The site on this acyl carrier protein from Breoghania sp. posed a mixed chemical problem. Exposed hydrophobic side chains lay among acidic residues and loop backbone, so an antibody had to cover the greasy patches without leaving polar groups buried and unpaired.

Target sequence: MTEYSDPIVIDEFRTLAASILHIETGTIDIDKPLNEAGMNSIEIIDFIRQVERRYNIQIQPEKLTDFTLAGIAAAVPASARG

Starting antibody Fv: VH: QVQLQESGAEVMKPGASVKISCKATGYTDTNSFSEWVKQRPGHGLEWIGEINLYRGKQYYNEKFKGKATFTADTSSNTAYMQLSSLTSEDSAVYYCARFYRRRKYWGQGTTLTVSS VL: DIELTQSPATLSVTPGDSVSLSCRASQSILFFFHWYQQKSHESPRLLIKYARILDSGIPSRFSGSGSGTDFTLSINSVETEDFGMYFCQQAFGEPKTFGGGTKLEIK

Co-folded model of the target and the binder:
Amino acid sequence: MTEYSDPIVIDEFRTLAASILHIETGTIDIDKPLNEAGMNSIEIIDFIRQVERRYNIQIQPEKLTDFTLAGIAAAVPASARG
Amino acid sequence: QVQLQESGAEVMKPGASVKISCKATGYTDTNSFSEWVKQRPGHGLEWIGEINLYRGKQYYNEKFKGKATFTADTSSNTAYMQLSSLTSEDSAVYYCARFYRRRKYWGQGTTLTVSS
Amino acid sequence: DIELTQSPATLSVTPGDSVSLSCRASQSILFFFHWYQQKSHESPRLLIKYARILDSGIPSRFSGSGSGTDFTLSINSVETEDFGMYFCQQAFGEPKTFGGGTKLEIK
């Protein structure tokens, strides 16, 4: 499995997901698929587009294996993080 | 276990309104979307839209805005769809669906017949 | 709206045959794509979600492949309970849309 290594990216993703789901950031399970956490496809795509805009990247589909926060975070290239 | 139960078949006159219900039993998680789908004979399936019972967030197919209105009752885990200003084009089977824990569940369908 | 074109419209087979059903999207939908089965007088049933993932309880003789615009549902050794309608759905664009269906019927 692709490993993420940037806790700042994960914290930002938790905040975005919690805002969409109307739940507390601390309850976000980074390994739970977003569709199982209560997002529909429209919201998952919006989440991905917000990530792309924030990091000025285009996420490659082969890196999105399961729609978890951890999986999406791993799809953000190290060069974009810093 | 998890079942979606829709209200019964309806025969309506043009111009009337009808409200179709979709009650989920066997689980109480309301932070998911209830979807609505229309099927007419020979026309396949049309997505009407969806509502999240917990958050109240709604998404409509533009084709059905003004025709369909979604509401929900979280205490009974029931989603509702009201169809207004009925015409013969609204005669169809209407399904509700919910995704829960790796599986999509469907109601049994509500047959609506609109005739003069 | 994103259009989905299913082919063939009808597929006549004998139980035990292996078959493939095709669905093509009018634009890229990545893998926000699902396959449904609908038997006579029944509700639709989700088979394959996100192009390749079996929904819970679906027999392993069903599989899905593809991404972008071209998607395939494969049934390995068709059983008598598999005859019926098959619909594809895209969930990438708003509104979500369905294909026109493929009828799988006994030869």

Every structure here was predicted, and every binding outcome was inferred from those models, with nothing measured. Numbering runs sequentially along each chain; antibody residues are labelled heavy or light, and unlabelled ones belong to the target.

Initially, heavy Phe33 rested on Met39 and Asn40, while heavy Arg55 and heavy Tyr59 engaged Glu43. Light-chain aromatics covered Ile44, Ile45, Pro61 and Phe67. Each round mutated the current lead, and only improvements were carried forward.

## Round 1

Mutating light isoleucine 53 to phenylalanine and light proline 95 to asparagine made predicted binding stronger, and both were kept. The isoleucine had made no lasting contact, whereas the longer aromatic side chain reached Leu64 and Asp66. Light position 95 had no stable contact in either form, so the ring was the likelier contributor.

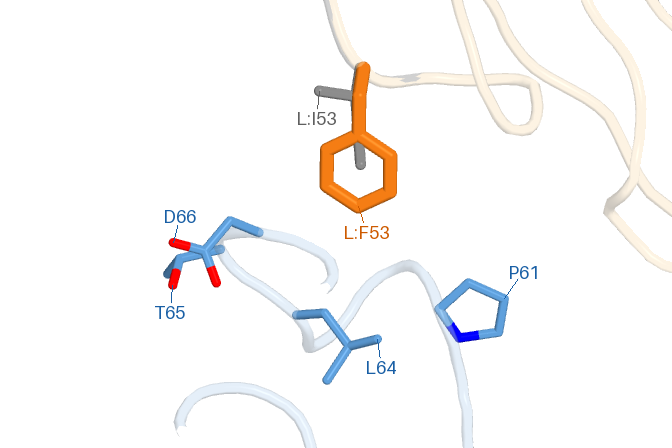
Light isoleucine 53 to phenylalanine near Pro61, Leu64 and Asp66, overlaid on the new pose, with the old side chain gray, the new orange and target residues blue. Only one of the repeated predictions is pictured each time, with dashes for its possible hydrogen bonds; the text counts only contacts that most of the models share.

## Round 2

Heavy arginine 101 to aspartate, light alanine 91 to isoleucine and light glycine 93 to serine together raised predicted affinity and entered the current lead. Light Ile91 preserved a backbone hydrogen bond to Ser41 and added packing against it, while light Ser93 grazed Ile42. Heavy position 101 bonded to Glu36 through its backbone regardless of charge. Closer packing may have helped, although no mutation was isolated.

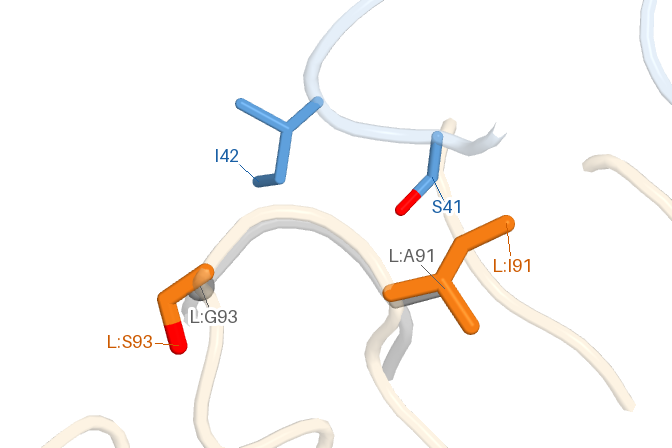
Light alanine 91 to isoleucine and light glycine 93 to serine, beside Ser41 and Ile42.

## Round 3

A variant combining heavy arginine 102 to asparagine, light arginine 52 to lysine and light phenylalanine 53 to asparagine scored below the current lead. Heavy Arg102 had formed a salt bridge with Asp66, hydrogen-bonded to the Asp31 backbone, lain against Pro33 and bonded to Glu36 through its own backbone. Its shorter, neutral replacement only brushed Glu36. The light mutations also gave up contacts with Pro61, Glu62 and Leu64, so the cost may have been shared.

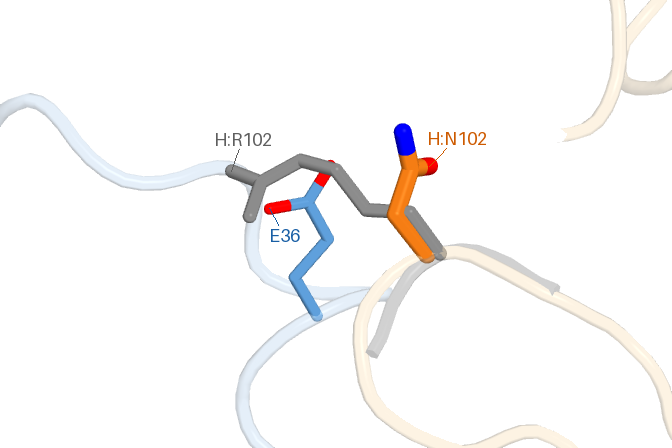
Heavy arginine 102 to asparagine near Glu36, overlaid on the new pose.

## Round 4

Predicted binding was weaker after mutating heavy aspartate 29 to asparagine, heavy arginine 102 to proline and light serine 93 to glycine. The salt bridge from heavy Asp29 to Lys32 vanished, as did the arginine's whole network. Proline lacks an amide hydrogen and constrains a loop, which may explain why neighbouring heavy Asp101 also lost its bond to Glu36.

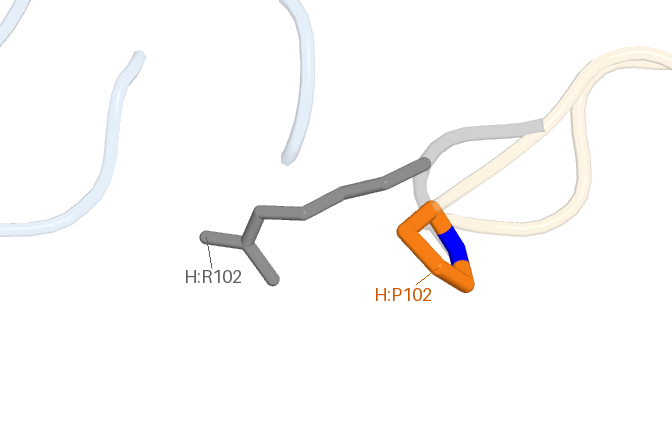
Heavy arginine 102 to proline, overlaid on the new pose.

## Round 5

With heavy tyrosine 100 to histidine and light arginine 52 to tryptophan, the design outperformed the current lead in silico and replaced it. The tryptophan surrendered hydrogen bonds to the Pro61 and Leu64 backbone but still covered Pro61 and Glu62, and adjacent light Phe53 gained contact with Phe67. Heavy position 100 merely skimmed Glu36 throughout, suggesting that the benefit came from nonpolar packing by the light chain.

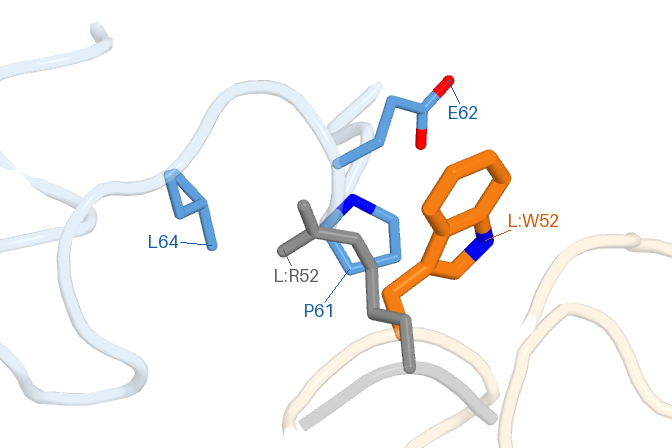
Light arginine 52 to tryptophan beside Pro61, Glu62 and Leu64.

## Round 6

Heavy phenylalanine 33 to asparagine, heavy phenylalanine 99 to histidine and heavy aspartate 101 to lysine gave far lower predicted affinity. The first ring had covered Met39 and Asn40, and the second Glu36. More polar replacements plausibly undermined that packing, but the complex could not be modelled reliably, leaving the new contacts unknown.

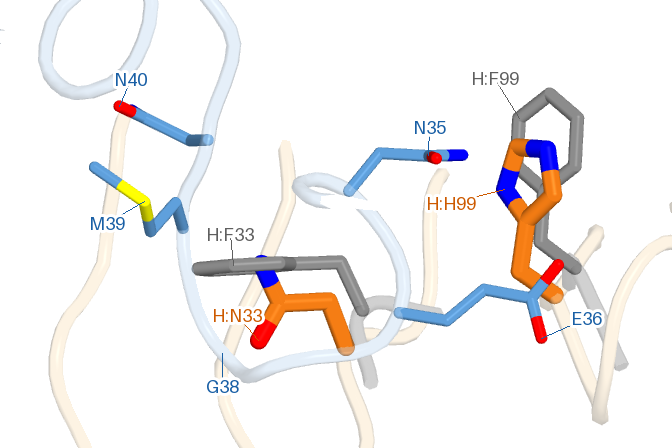
Heavy phenylalanine 33 to asparagine and heavy phenylalanine 99 to histidine, placed on the earlier pose near Glu36, Met39 and Asn40.

## Round 7

Pairing heavy arginine 102 to alanine with light lysine 96 to tyrosine made predicted binding much weaker. Alanine retained the backbone bond to Glu36 but could not reach Asp31, Pro33 or Asp66. The tyrosine added packing against Ser41 and Ile42, so the missing arginine side chain seemed the likelier cause.

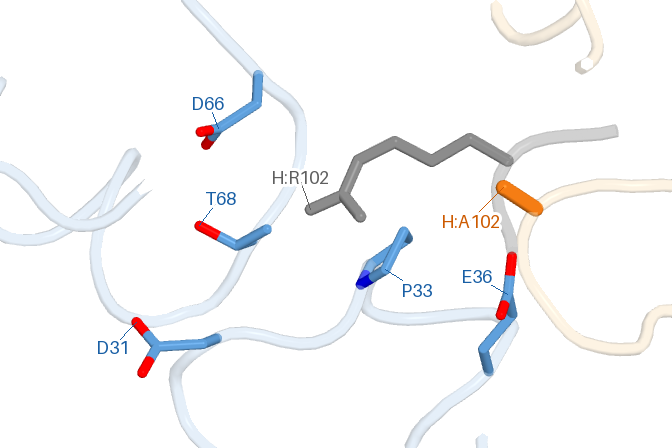
Heavy arginine 102 to alanine, with Asp31, Pro33, Glu36 and Asp66.

## Round 8

The variant carrying heavy phenylalanine 33 to alanine and heavy arginine 102 to isoleucine scored far below the current lead. No trustworthy binding geometry emerged. Chemically, alanine offered little to cover Met39 and Asn40, and isoleucine had no charge to pair with Asp66.

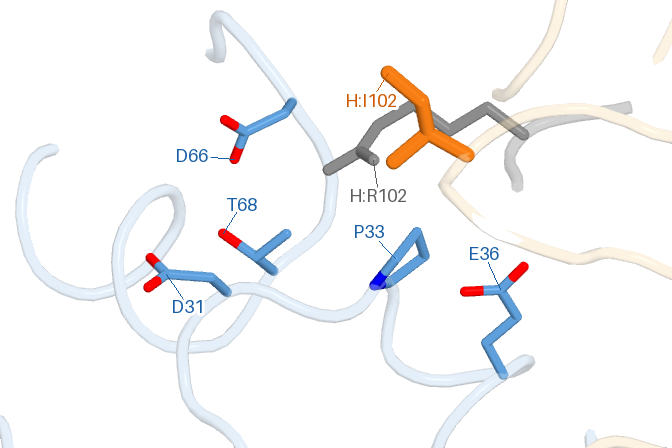
Heavy arginine 102 to isoleucine, with Asp31, Pro33, Glu36 and Asp66.

## Round 9

Heavy aspartate 29 to glutamate and light tryptophan 52 to lysine lowered predicted affinity. Glutamate maintained the salt bridge to Lys32. The new lysine, however, left Pro61 and hardly met Glu62, while light Phe53 lost Phe67. A complementary charge was apparently a poor substitute for packing here.

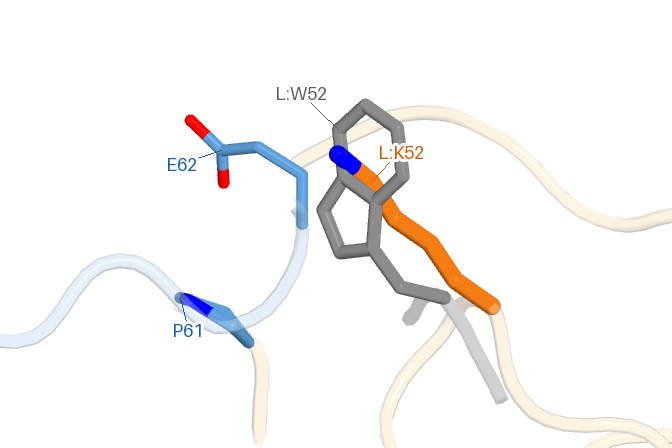
Light tryptophan 52 to lysine beside Pro61 and Glu62.

## Round 10

Together, heavy glutamate 50 to aspartate, heavy tyrosine 59 to alanine and light phenylalanine 53 to leucine underperformed badly in silico. Both shortened heavy residues lost touch with Asn40, and the tyrosine's hydrogen bond to Glu43 disappeared. Leucine met Thr65 and Asp66, where the ring had spanned Pro61, Leu64, Asp66 and Phe67. Losses on both chains probably contributed.

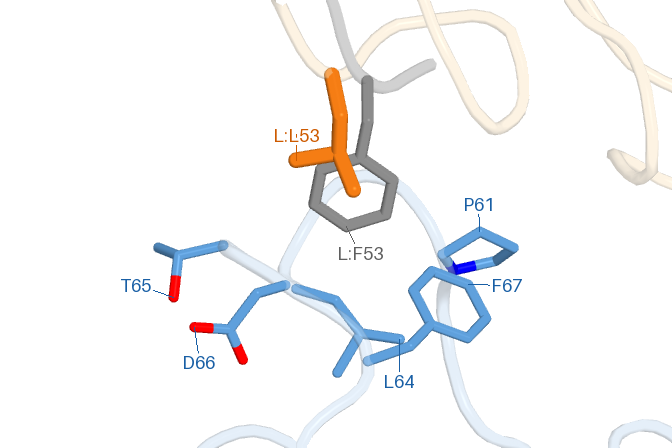
Light phenylalanine 53 to leucine, with Pro61 and Leu64 through Phe67.

## Round 11

Mutating light phenylalanine 32 to leucine and light tyrosine 50 to asparagine weakened predicted binding. Leucine held Ile45 but lost Ile44. Asparagine still touched Phe67, yet nearby light Phe53 lost Pro61, Asp66 and Phe67, suggesting that these aromatics supported one another's placement.

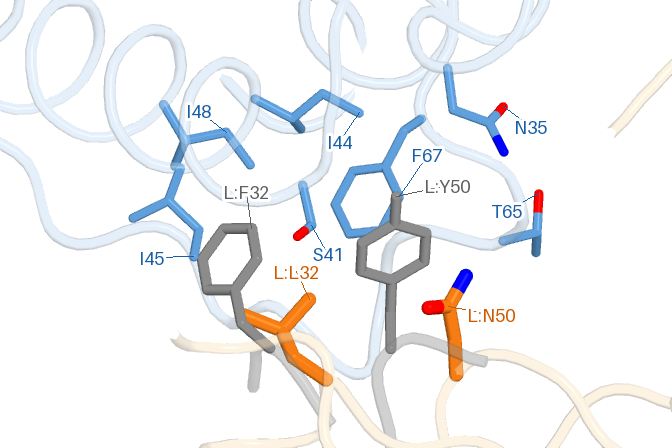
Light phenylalanine 32 to leucine and light tyrosine 50 to asparagine, near Ile44, Ile45 and Phe67.

## Round 12

Heavy phenylalanine 33 to tryptophan, light tryptophan 52 to valine and light isoleucine 91 to leucine scored about level with the current lead and were not kept. Each hydrophobic replacement preserved its predecessor's packing. The new indole hydrogen-bonded to the Gly38 backbone, perhaps offset by lost bonds from heavy Asn31 to Gly38 and heavy Tyr59 to Glu43.

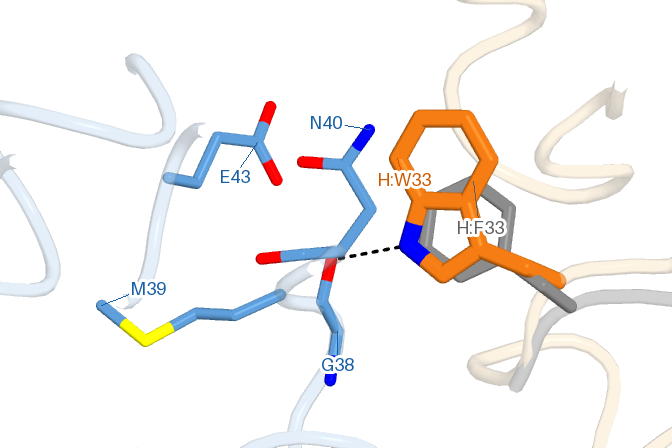
Heavy phenylalanine 33 to tryptophan beside Gly38, Met39 and Asn40.

## Round 13

Predicted affinity fell sharply with heavy phenylalanine 33 to glutamine and heavy arginine 55 to phenylalanine. The arginine had paired with Glu43 and hydrogen-bonded to the Gly38 backbone, neither of which a phenyl ring could do. The aromatic cover over Met39 was also removed. The modelled complex was too uncertain to reveal new contacts.

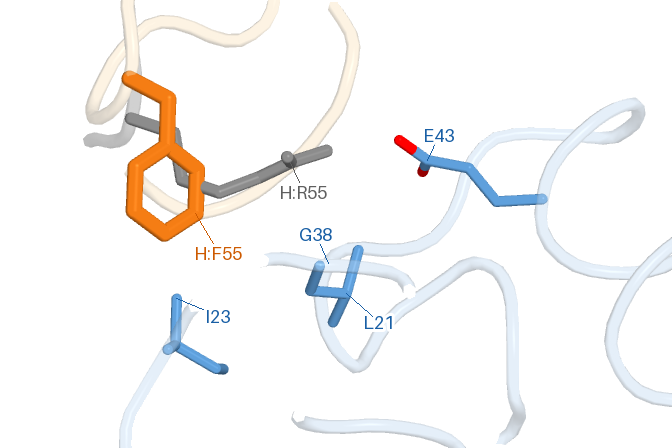
Heavy arginine 55 to phenylalanine, placed on the earlier pose near Leu21, Gly38 and Glu43.

## Round 14

Heavy phenylalanine 33 to tryptophan, now with heavy tyrosine 59 to phenylalanine, underperformed the current lead in silico. Tryptophan again bonded to Gly38. Heavy Phe59 lay against Asn40 and Ile42 but lacked a hydroxyl for Glu43. That bond had also vanished in round 12 without a net penalty, so its loss did not fully explain the result.

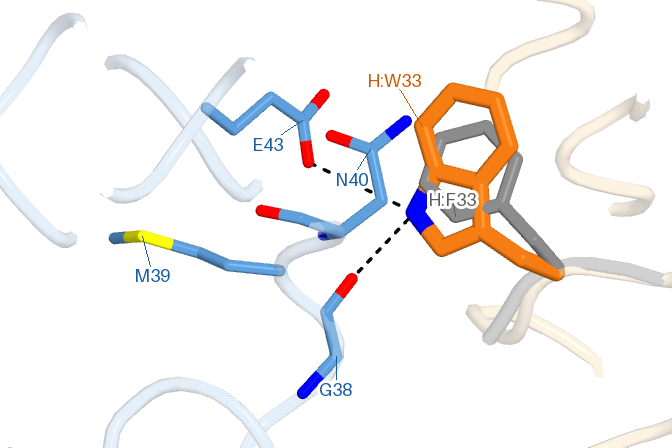
Heavy phenylalanine 33 to tryptophan near Gly38, Met39, Asn40 and Glu43, overlaid on the new pose.

## Round 15

Heavy tyrosine 59 to arginine and light lysine 96 to isoleucine left predicted binding essentially unchanged, and the current lead stayed. Arginine exchanged the Asn40 and Glu43 contacts for a hydrogen bond to Ser41, possibly an even trade. Light position 96 remained at the fringe of Ser41.

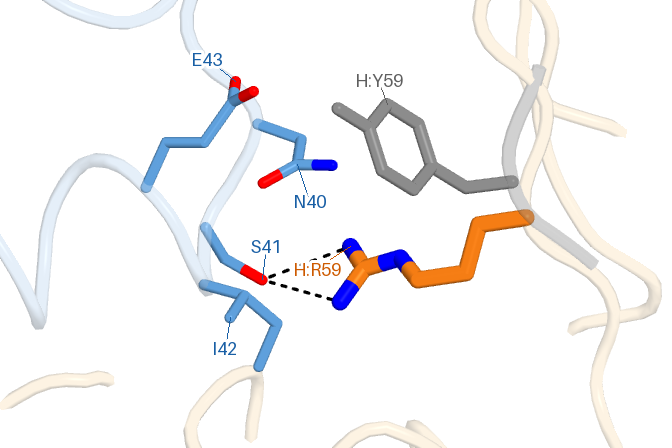
Heavy tyrosine 59 to arginine beside Asn40 through Glu43.

## Round 16

Predicted affinity held steady with heavy aspartate 29 to glutamine and light tyrosine 50 to phenylalanine, so neither was adopted. The ring kept Phe67 and added Asn35, while the Lys32 salt bridge disappeared. Either that bridge mattered little or the extra packing compensated.

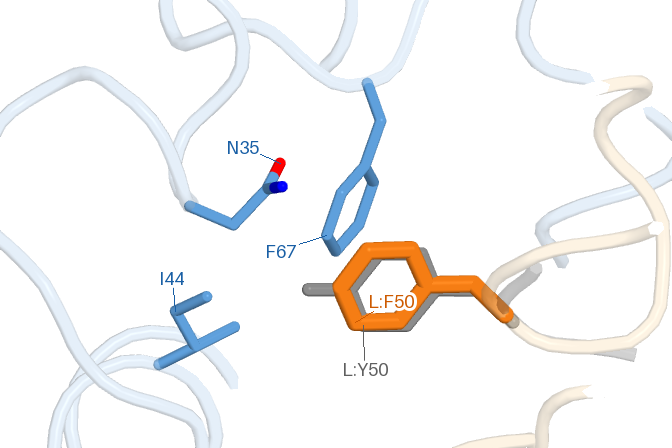
Light tyrosine 50 to phenylalanine near Asn35, Ile44 and Phe67.

## Round 17

Heavy asparagine 31 to serine and light isoleucine 91 to leucine roughly matched the current lead in silico and were set aside. Serine retained the backbone bond to Gly38 and added hydrogen bonds to Lys32 and the Glu36 backbone. Leucine kept its bond to Ser41 but lost the packing. Exposed hydrogen bonds compete with water, which may have limited their value.

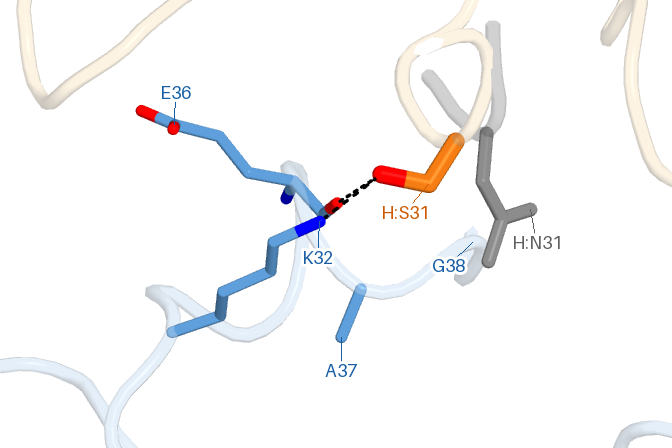
Heavy asparagine 31 to serine near Lys32, Glu36 and Gly38.

## What the predictions favored

The best design emerged from round 5, with far stronger predicted binding than the start. It carried heavy His100 and Asp101, and light Trp52, Phe53, Ile91, Ser93 and Asn95.

Final sequence: VH: QVQLQESGAEVMKPGASVKISCKATGYTDTNSFSEWVKQRPGHGLEWIGEINLYRGKQYYNEKFKGKATFTADTSSNTAYMQLSSLTSEDSAVYYCARFHDRRKYWGQGTTLTVSS VL: DIELTQSPATLSVTPGDSVSLSCRASQSILFFFHWYQQKSHESPRLLIKYAWFLDSGIPSRFSGSGSGTDFTLSINSVETEDFGMYFCQQIFSENKTFGGGTKLEIK

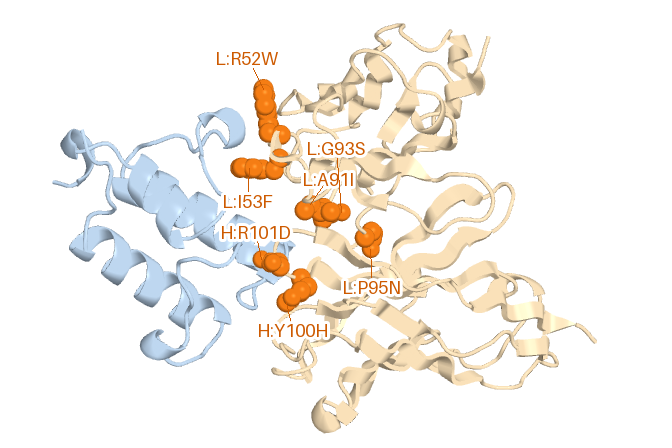
The final complex, with the target pale blue, the antibody pale orange and mutated side chains as orange spheres.

Because mutations came in groups, the preferences at single positions remained inferences. On the heavy chain, the predictions favored arginines facing acidic residues, heavy Arg102 at Asp66 and, on thinner evidence, heavy Arg55 at Glu43. They also favored an aromatic at heavy position 33 over Met39 and Asn40, and a long hydrogen-bonding side chain at heavy position 59.

On the light chain, they favored hydrophobic cover: aromatics at light positions 32, 50 and 53 across Ile44, Ile45, Leu64 and Phe67, tryptophan or perhaps valine at light position 52 against Pro61, and isoleucine or leucine at light position 91 beside Ser41. Extra peripheral hydrogen bonds brought no evident gain. The changes to avoid were replacing heavy Arg102, removing the ring at heavy position 33 or light position 53, and putting lysine at light position 52.